User: The target is a DUF4054 domain-containing protein from Acinetobacter qingfengensis: MSVNFTNKPNYFFFAQALINFLQGKIQSGVITDSRHSFALATIYETFGQDLAASTANLDGILNIADNYYAGDDPQQKLIEQYRINAESNQIEFIFNEATVNAIKYGAELHAPDPTLYE

The starting binder is a nanobody, numbered sequentially along its chain: DVQLQASGGGSVQAGGSLRLSCVASQNLSGGTLMGWYRQVPGSQRERVALILDDMTDYAGSVEGRFTISRDNAKNSIYLQMNNLKPEDSAVYYCRAFSDELYWGQGTQVTVSS

Predicted starting complex, target first:
């Protein structure tokens, strides 16, 4: 039985906001290698949300964001893995190094096909 | 330093409309998250509407009645508020989420029954 999420939160909006944040951190040189951690509060600010008051479903957002890719190759994803630690309020990203490098030199990131999530 | 100037508040009867404007002092791209928040005295600011490129997000209480839009040529965002209700009465603030987080000055909206 498939579940239809026609009334889902605007996950593509929030995923794009997160991706814009990560891209900016790569281009500014804050993210320099394949691993980087952020406080969850920082991540929720990229959604325009306060962590304490947010109703955003972070797992749903990350399920979309981890399929963003560079250039013409859907396999050249930015996020290879992520780990959320709710007790420490942290998230660690493990990035594809080739994709990080491509972004530093101006490659565009592309969202996955939204019809794959209907 | 980015300054945000909000305007367009006022008093209307329930069922009426208002349009809020927020002008940025610098050219902010469509990739900059911007939005409107509102606050009633004694409460926390609550999200009303967000815009990022051509994508929008609304609080459930305003969906279908409010429309956020962006005019990049004017460095502006707008909030069209239709079918206003007394519970929409608040000070409305705009915000931009660039390299630094900026709030605009608030504009009062008062909806009388």
């Amino acid at each position: 039985m498939s579940v239809n999420f026609t009334n889902k939160p605007n996950y593509f909006f929030f995923a794009q906001a997160l991706i814009n944040f990560l891209q900016g951190k790569i281009q500014s040189g804050v993210i320099t290698d394949s691993r980087h951690s952020f406080a969850l509060a920082t991540i929720y600010e990229t959604f325009g949300q306060d962590l304490a008051a947010s109703t955003a479903n972070l797992d749903g957002i990350l399920n979309i964001a981890d399929n963003y890719y560079a250039g013409d190759d859907p396999q050249q994803k930015l996020i290879e893995q992520y780990r959320i630690n709710a007790e420490s309020n942290q998230i660690e990203f493990i990035f594809n190094e080739a994709t990080v490098n491509a972004i530093k030199y101006g490659a565009e990131l592309h969202a996955p096909d939204p019809t794959l999530y209907e | 330093d980015v300054q945000l100037q909000a305007s367009g508040g006022g008093s209307v009867q329930a069922g009426g409309s208002l349009r809020l404007s927020c002008v940025a002092s610098q050219n902010l791209s469509g990739g900059t998250l911007m939005g409107w928040y509102r606050q009633v005295p004694g409460s926390q600011r609550e999200r009303v509407a967000l815009i990022l490129d051509d994508m929008t997000d609304y609080a459930g209480s305003v969906e279908g009645r409010f429309t956020i839009s962006r005019d990049n040529a004017k460095n502006s965002i707008y909030l069209q508020m239709n079918n206003l209700k007394p519970e929409d009465s608040a000070v409305y603030y705009c915000r931009a989420f660039s390299d630094e987080l900026y709030w605009g000055q608030g504009t009062q909206v008062t909806v009388s029954s």

How does it sit?

Advisor: CDR2 gathers around target Phe13, which binder Leu50, Leu52, Met55 and Asp57 all touch. In CDR1, Leu33 meets target Phe13 and Phe47, and the Gly31 backbone hydrogen-bonds to target Asn20. Framework Tyr37 bonds to the backbone of target Gly48. All structures and outcomes here are computed predictions, with no experiment behind them.

User: What does Gly31Arg + Ile51Pro + Leu52Val + Phe97Gly do?

Advisor: It is predicted to impair binding severely, and no reliable pose emerges. Leu52 covers target Phe13, Gln16 and Ala17 in the starting design, which remains the reference. Valine may fall short of that patch and proline may distort the strand, but the four edits cannot be separated.

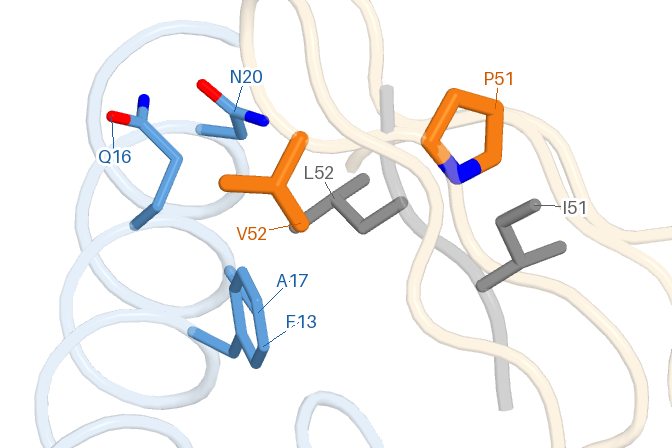
Leu52Val and Ile51Pro near target Phe13, Gln16 and Ala17, with old side chains gray, new ones orange and target residues blue. Here and below, any dashes link polar atoms that lie close in one sampled model; the text follows the consensus of the predictions, so the two can differ.

User: And Gly31Lys + Asp53Gln + Asp54Gly + Phe97Tyr?

Advisor: This design is predicted to improve binding and becomes the reference. Lys31 keeps the backbone bond, rests against target Asn20 and forms a salt bridge with target Glu108. Where Asp53 grazes target Asn20, Gln53 hydrogen-bonds to it and meets target Gln16. Phe97 only brushes target Glu45, whereas Tyr97 lies against target Phe21, Glu45 and Thr46. Position 54 stays out of contact. Longer polar side chains plausibly reach more of the target's helices.

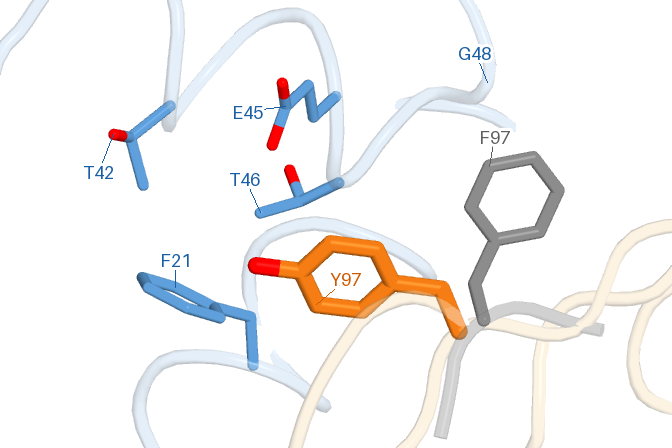
Phe97Tyr beside target Phe21, Glu45 and Thr46.

User: What about Lys31Asn + Tyr58Asn?

Advisor: The pair is predicted to be harmful. Asn31 retains the backbone bond but loses the packing against target Asn20 and the bridge to target Glu108, probably because it is short and uncharged. Binder Gln53 also loses its hydrogen bond. Position 58 has no lasting contact either way.

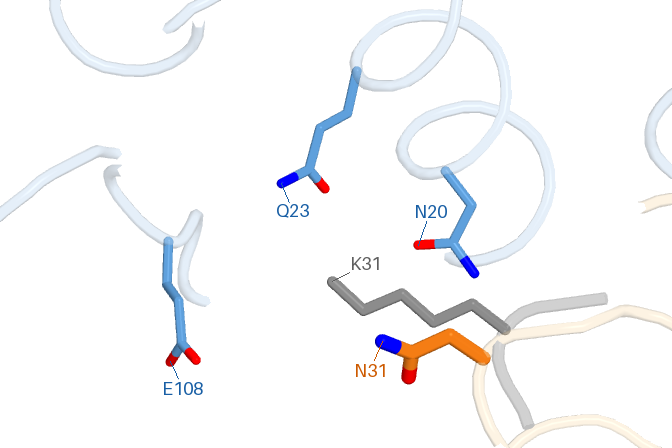
Lys31Asn with target Asn20, Gln23 and Glu108.

User: Lys31Ala + Leu33Lys + Ile51Met + Thr56Ile?

Advisor: These are predicted to be strongly deleterious, leaving no dependable pose. Lysine puts a charge where Leu33 meets target Phe13 and Phe47, which is probably costly, and Ala31 cannot form a salt bridge.

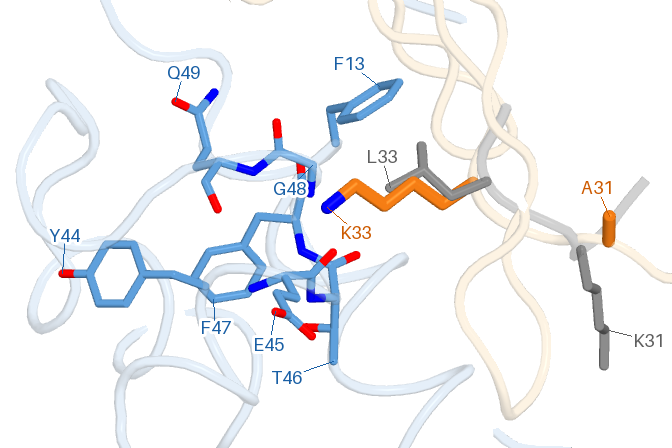
Leu33Lys and Lys31Ala overlaid on the reference pose, near target Phe13 and Phe47.

User: How does Leu33Lys + Leu50Phe + Leu52Pro + Gly54Asp fare?

Advisor: It is predicted to impair binding greatly, and the binder cannot be placed reliably. All three leucines around target Phe13 change together, presumably dismantling its hydrophobic cover.

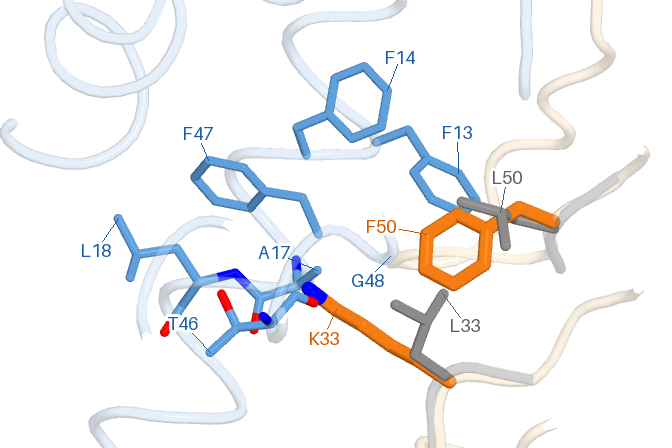
Leu33Lys and Leu50Phe overlaid on the reference pose, near target Phe13 and Phe47.

User: And Lys31Arg + Ile51Leu + Arg95Phe + Asp99Tyr?

Advisor: This set is predicted to be very harmful. Arg31 keeps the positive charge, while phenylalanine's side chain cannot replace Arg95's hydrogen bond to the backbone of target Glu45. Without a trustworthy pose, the cause stays open.

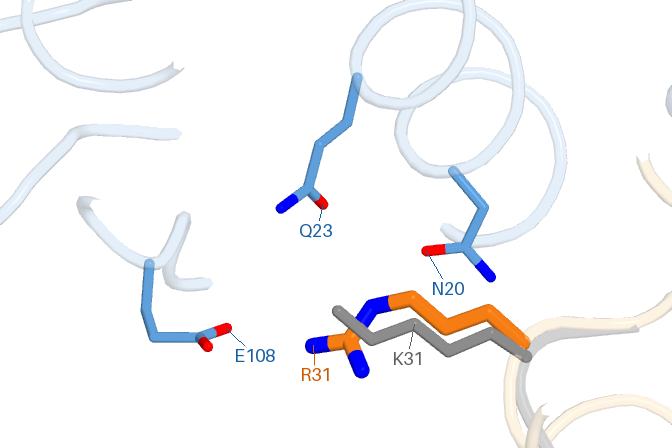
Lys31Arg overlaid on the reference pose, near target Asn20 and Glu108.

User: What of Leu50Ile + Leu52Ile + Thr56Asn + Tyr97Phe?

Advisor: They are predicted to be highly deleterious, with no convincing pose. Isoleucine branches closer to the backbone than leucine, so shape may matter around target Phe13. Position 97 also loses its hydroxyl near target Glu45 and Thr46.

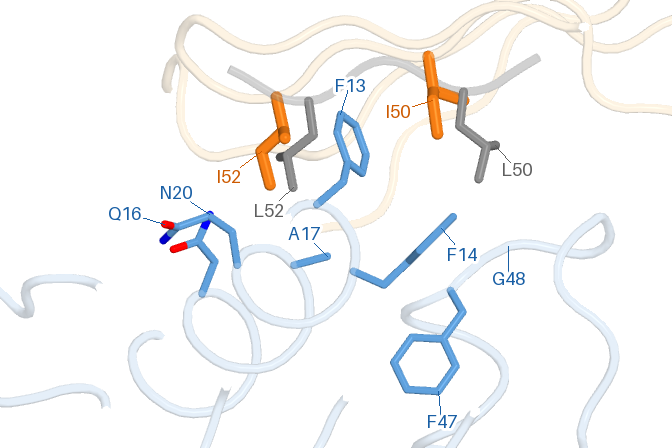
Leu52Ile and Leu50Ile around target Phe13, Phe14 and Ala17.

User: Thr32Ser + Leu52Ile + Gln53Asp + Asp57Asn?

Advisor: This design is predicted to impair binding. Ile52 trades target Gln16 for Asn20, Asp53 lacks glutamine's hydrogen bond, and Asn57 loses target Phe14. Binder Leu33 also leaves target Phe47. Together these losses seem to outweigh Tyr37's new packing against target Gly48.

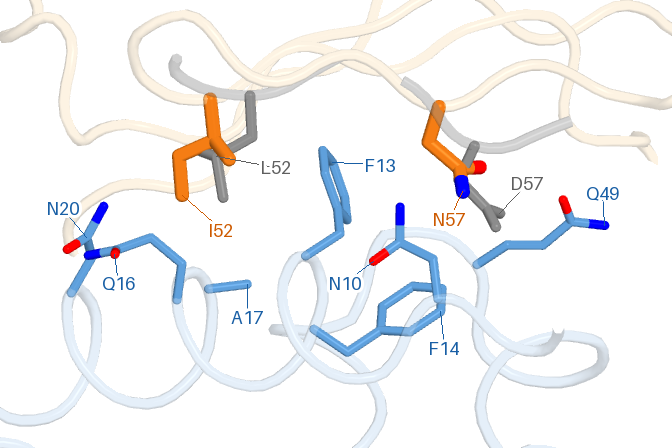
Leu52Ile and Asp57Asn with target Phe13, Phe14 and Gln16.

User: What happens with Leu50Phe + Leu52Thr + Met55Trp + Tyr58Arg?

Advisor: It is predicted to be severely harmful and yields no credible pose. Of three side chains touching target Phe13, two become bulky rings and one becomes small and polar, which may spoil the fit.

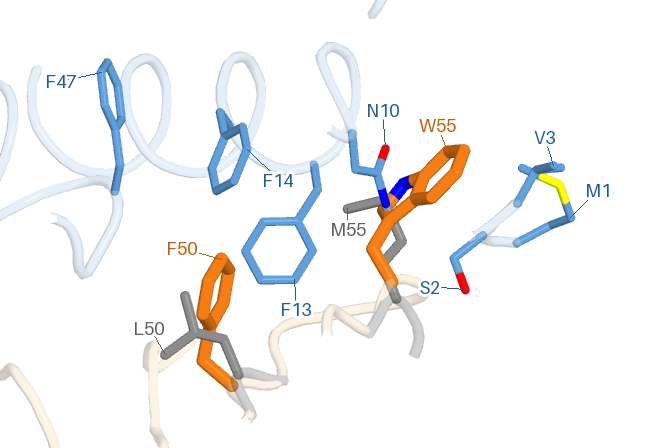
Met55Trp and Leu50Phe overlaid on the reference pose, near target Phe13 and Phe14.

User: And Leu33Val + Leu50Arg?

Advisor: The pair is predicted to impair binding sharply. The shorter Val33 keeps target Phe13 but loses Phe47. Arg50 adds contact with target Phe14 and a hydrogen bond to the backbone of target Phe47, while binder Asp57 leaves Phe14. Burying a charge among aromatic rings may cost more than that bond returns.

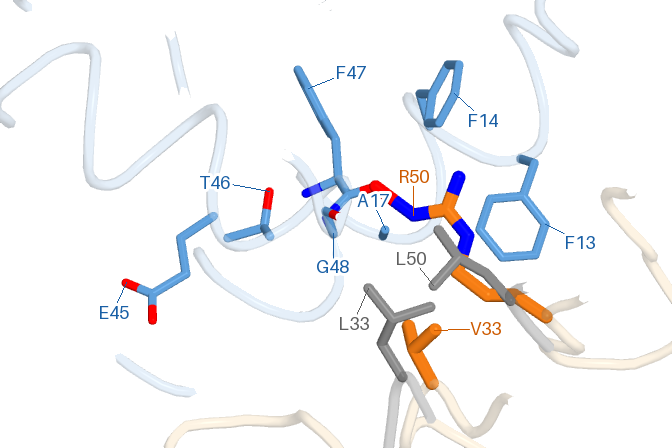
Leu50Arg and Leu33Val among target Phe13, Phe14 and Phe47.

User: Gly54Tyr + Asp57Pro?

Advisor: These are predicted to be strongly deleterious, and the pose is unresolved. In the reference, Asp57 lies against target Phe13 and Phe14, while Gly54 has no stable contact. Adding proline and removing glycine could both strain CDR2.

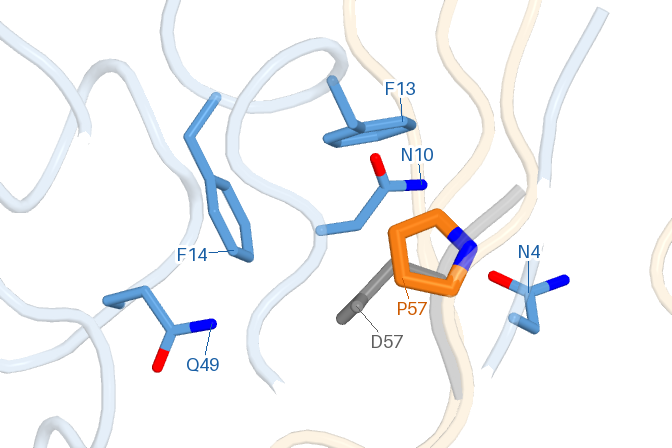
Asp57Pro overlaid on the reference pose, near target Phe13 and Phe14.

User: How about Leu52Phe + Gly54Glu + Tyr58Glu + Tyr97Gln?

Advisor: This design is predicted to be very harmful, and the binder shifts. Phe52 loses target Ala17, and Gln97 leaves tyrosine's patch to bond with target Ala17 and Asn20. Binder Tyr37 switches its backbone partner from target Gly48 to Phe47. The framework gains contacts, but apparently too little to offset Lys31 and Leu33 losing their packing against target Asn20 and Phe47, respectively.

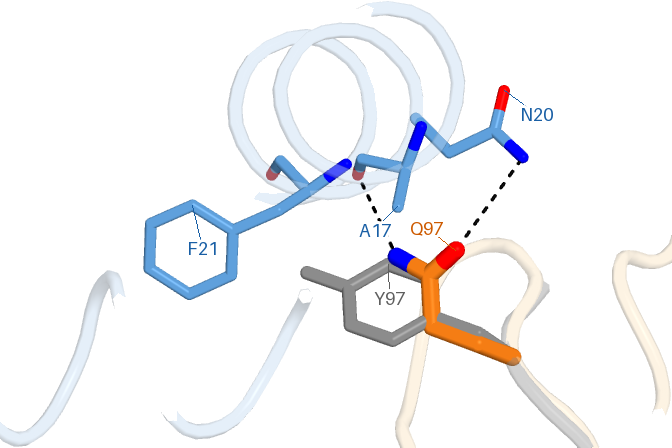
Tyr97Gln near target Ala17, Asn20 and Phe21, with the reference overlaid on the variant's pose.

User: And Met55Val + Thr56Ser + Arg95Gln + Asp99Glu?

Advisor: The set is predicted to be neutral, so the reference stands. Val55 keeps target Phe13 but loses Gln16, and Gln95 bonds to the backbone of target Gly48 instead of Glu45. Binder Leu101 gains both of those partners, and Leu50 takes over target Phe14 from Asp57. Positions 56 and 99 lose only glancing contacts. Gains and losses appear to cancel.

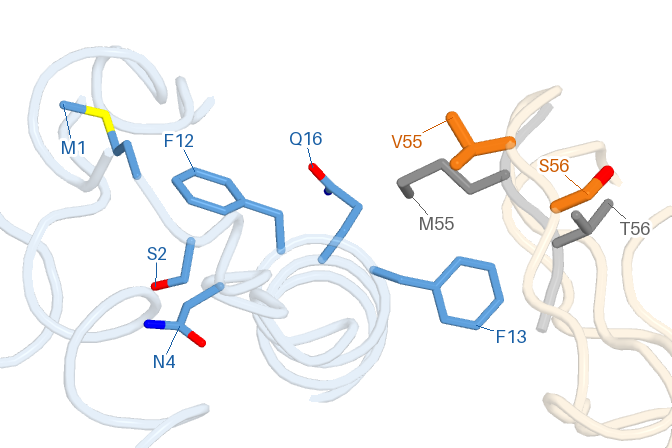
Met55Val and Thr56Ser near target Phe12, Phe13 and Gln16.

User: Leu50Phe + Asp99Glu?

Advisor: Together they are predicted to impair binding greatly. Phe50 keeps target Phe13 and adds Gly48, while position 99 still skims target Lys25. Since Asp99Glu also appears in the neutral design, Leu50Phe is the likelier cause, perhaps through crowding.

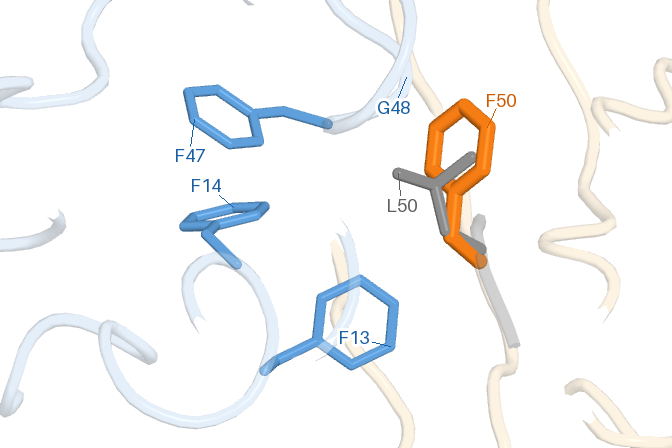
Leu50Phe beside target Phe13, Phe47 and Gly48.

User: What does Leu33Asn + Leu52Gln + Thr56Asp + Tyr58Trp do?

Advisor: It is predicted to be highly deleterious, with no reliable placement. Polar amides replace two leucines touching target Phe13, and probably make poor partners for its nonpolar ring.

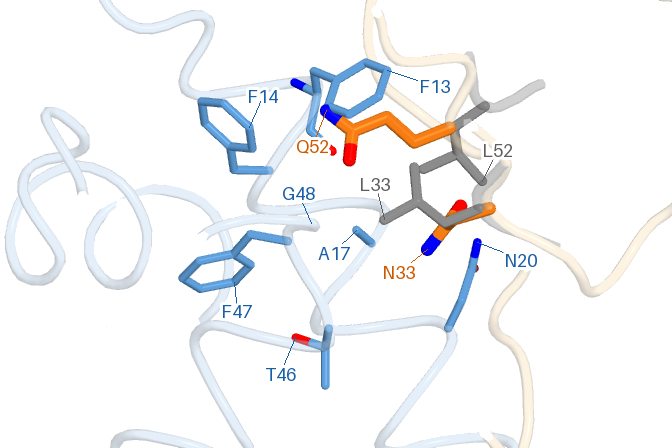
Leu52Gln and Leu33Asn overlaid on the reference pose, near target Phe13 and Phe47.

User: And Leu50Val + Gln53Asn + Asp57Asn + Tyr97Phe?

Advisor: These edits are predicted to be severely harmful and leave the pose uncertain. Shortening Leu50 and Gln53 may pull them away from their respective target partners, Phe13 and Asn20, though the other edits could contribute.

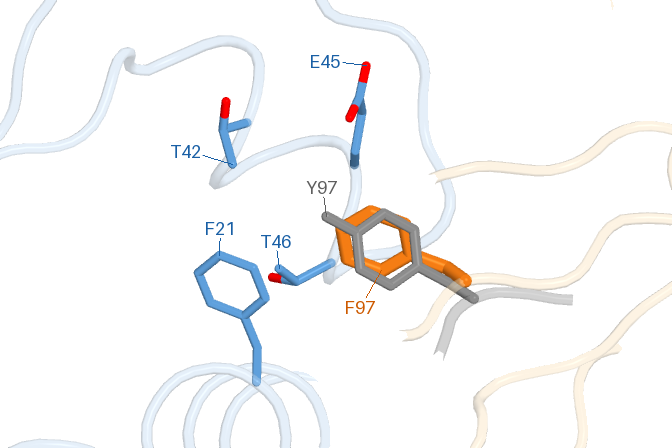
Tyr97Phe beside target Phe21, Glu45 and Thr46.

User: Lys31Gly + Gln53Asn + Asp57Asn + Tyr97Phe?

Advisor: This design is predicted to impair binding heavily, again without a dependable pose. The leucines are intact, which suggests that the surrounding contacts, such as those of binder Lys31 and Gln53 with target Asn20, matter collectively.

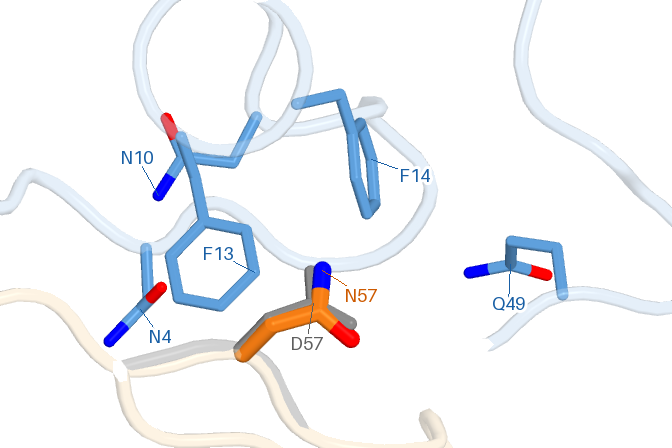
Asp57Asn overlaid on the reference pose, near target Asn10, Phe13 and Phe14.

User: What about Thr32Ala + Ser98Asp?

Advisor: The pair is predicted to be beneficial and is carried into the reference. Neither position holds a target contact before or after. Nearby, binder Lys31 gains a hydrogen bond to target Gln23, and Leu101 settles against target Glu45. The effect looks indirect, perhaps through loop shape, and neither edit can be credited alone.

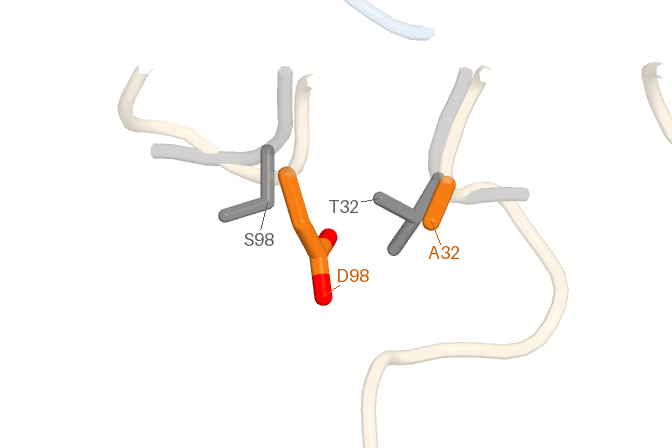
Thr32Ala and Ser98Asp, with no target residue close enough to draw.

User: And Leu33Ile + Leu50Tyr + Tyr97Phe + Leu101Met?

Advisor: They are predicted to be strongly deleterious. Ile33 exchanges target Phe13 and Phe47 for Ala17, while Phe97 and Met101 lose target Thr46 and Glu45, respectively. Tyr50 swaps target Phe14 for Gly48, echoing Phe50 and again suggesting that a ring fits poorly there.

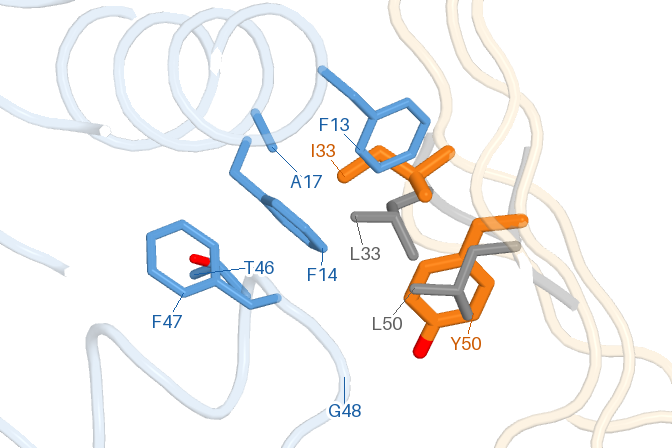
Leu50Tyr and Leu33Ile near target Phe13, Ala17 and Phe47.

User: Which design comes out best?

Advisor: The one carrying Gly31Lys + Thr32Ala + Asp53Gln + Asp54Gly + Phe97Tyr + Ser98Asp. These edits are predicted to improve binding greatly over the start, with moderate confidence in the modelled interface. Its sequence is: DVQLQASGGGSVQAGGSLRLSCVASQNLSGKALMGWYRQVPGSQRERVALILQGMTDYAGSVEGRFTISRDNAKNSIYLQMNNLKPEDSAVYYCRAYDDELYWGQGTQVTVSS

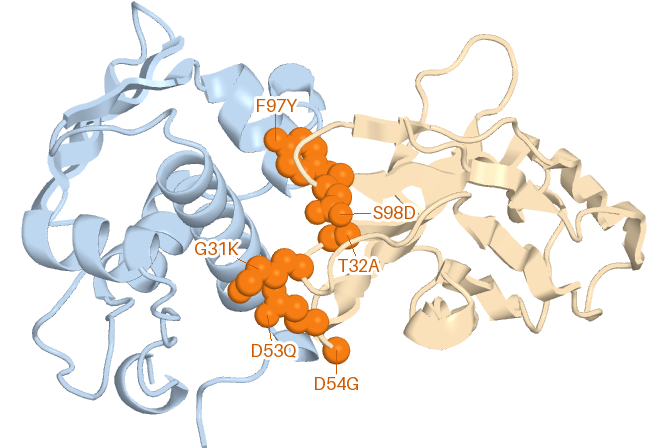
The whole complex, target pale blue and binder pale orange, with side chains that differ from the start as orange spheres.

User: What does this target want from a binder?

Advisor: The predictions favor a closely fitted hydrophobic cover for target Phe13: leucines at binder positions 33, 50 and 52, flanked by Met55 and Asp57, extending to target Phe14 and Phe47. Beside it they favor long polar side chains, with Lys31 and Gln53 engaging target Asn20. In the best design Lys31 bonds to target Gln23, and its earlier salt bridge is not among the contacts. Along the other edge, Tyr97 and Leu101 rest against target Thr46 and Glu45, while Tyr37 and Arg95 bond to the target's backbone.

Binder positions 55, 56, 95 and 99 tolerate at least one combined change. The predictions disfavor rings or charge at 50, polar or beta-branched replacements for the three leucines, proline in CDR2, shorter side chains at 31 and 53, and loss of Tyr97. Because the edits come in groups, each of these preferences is an inference.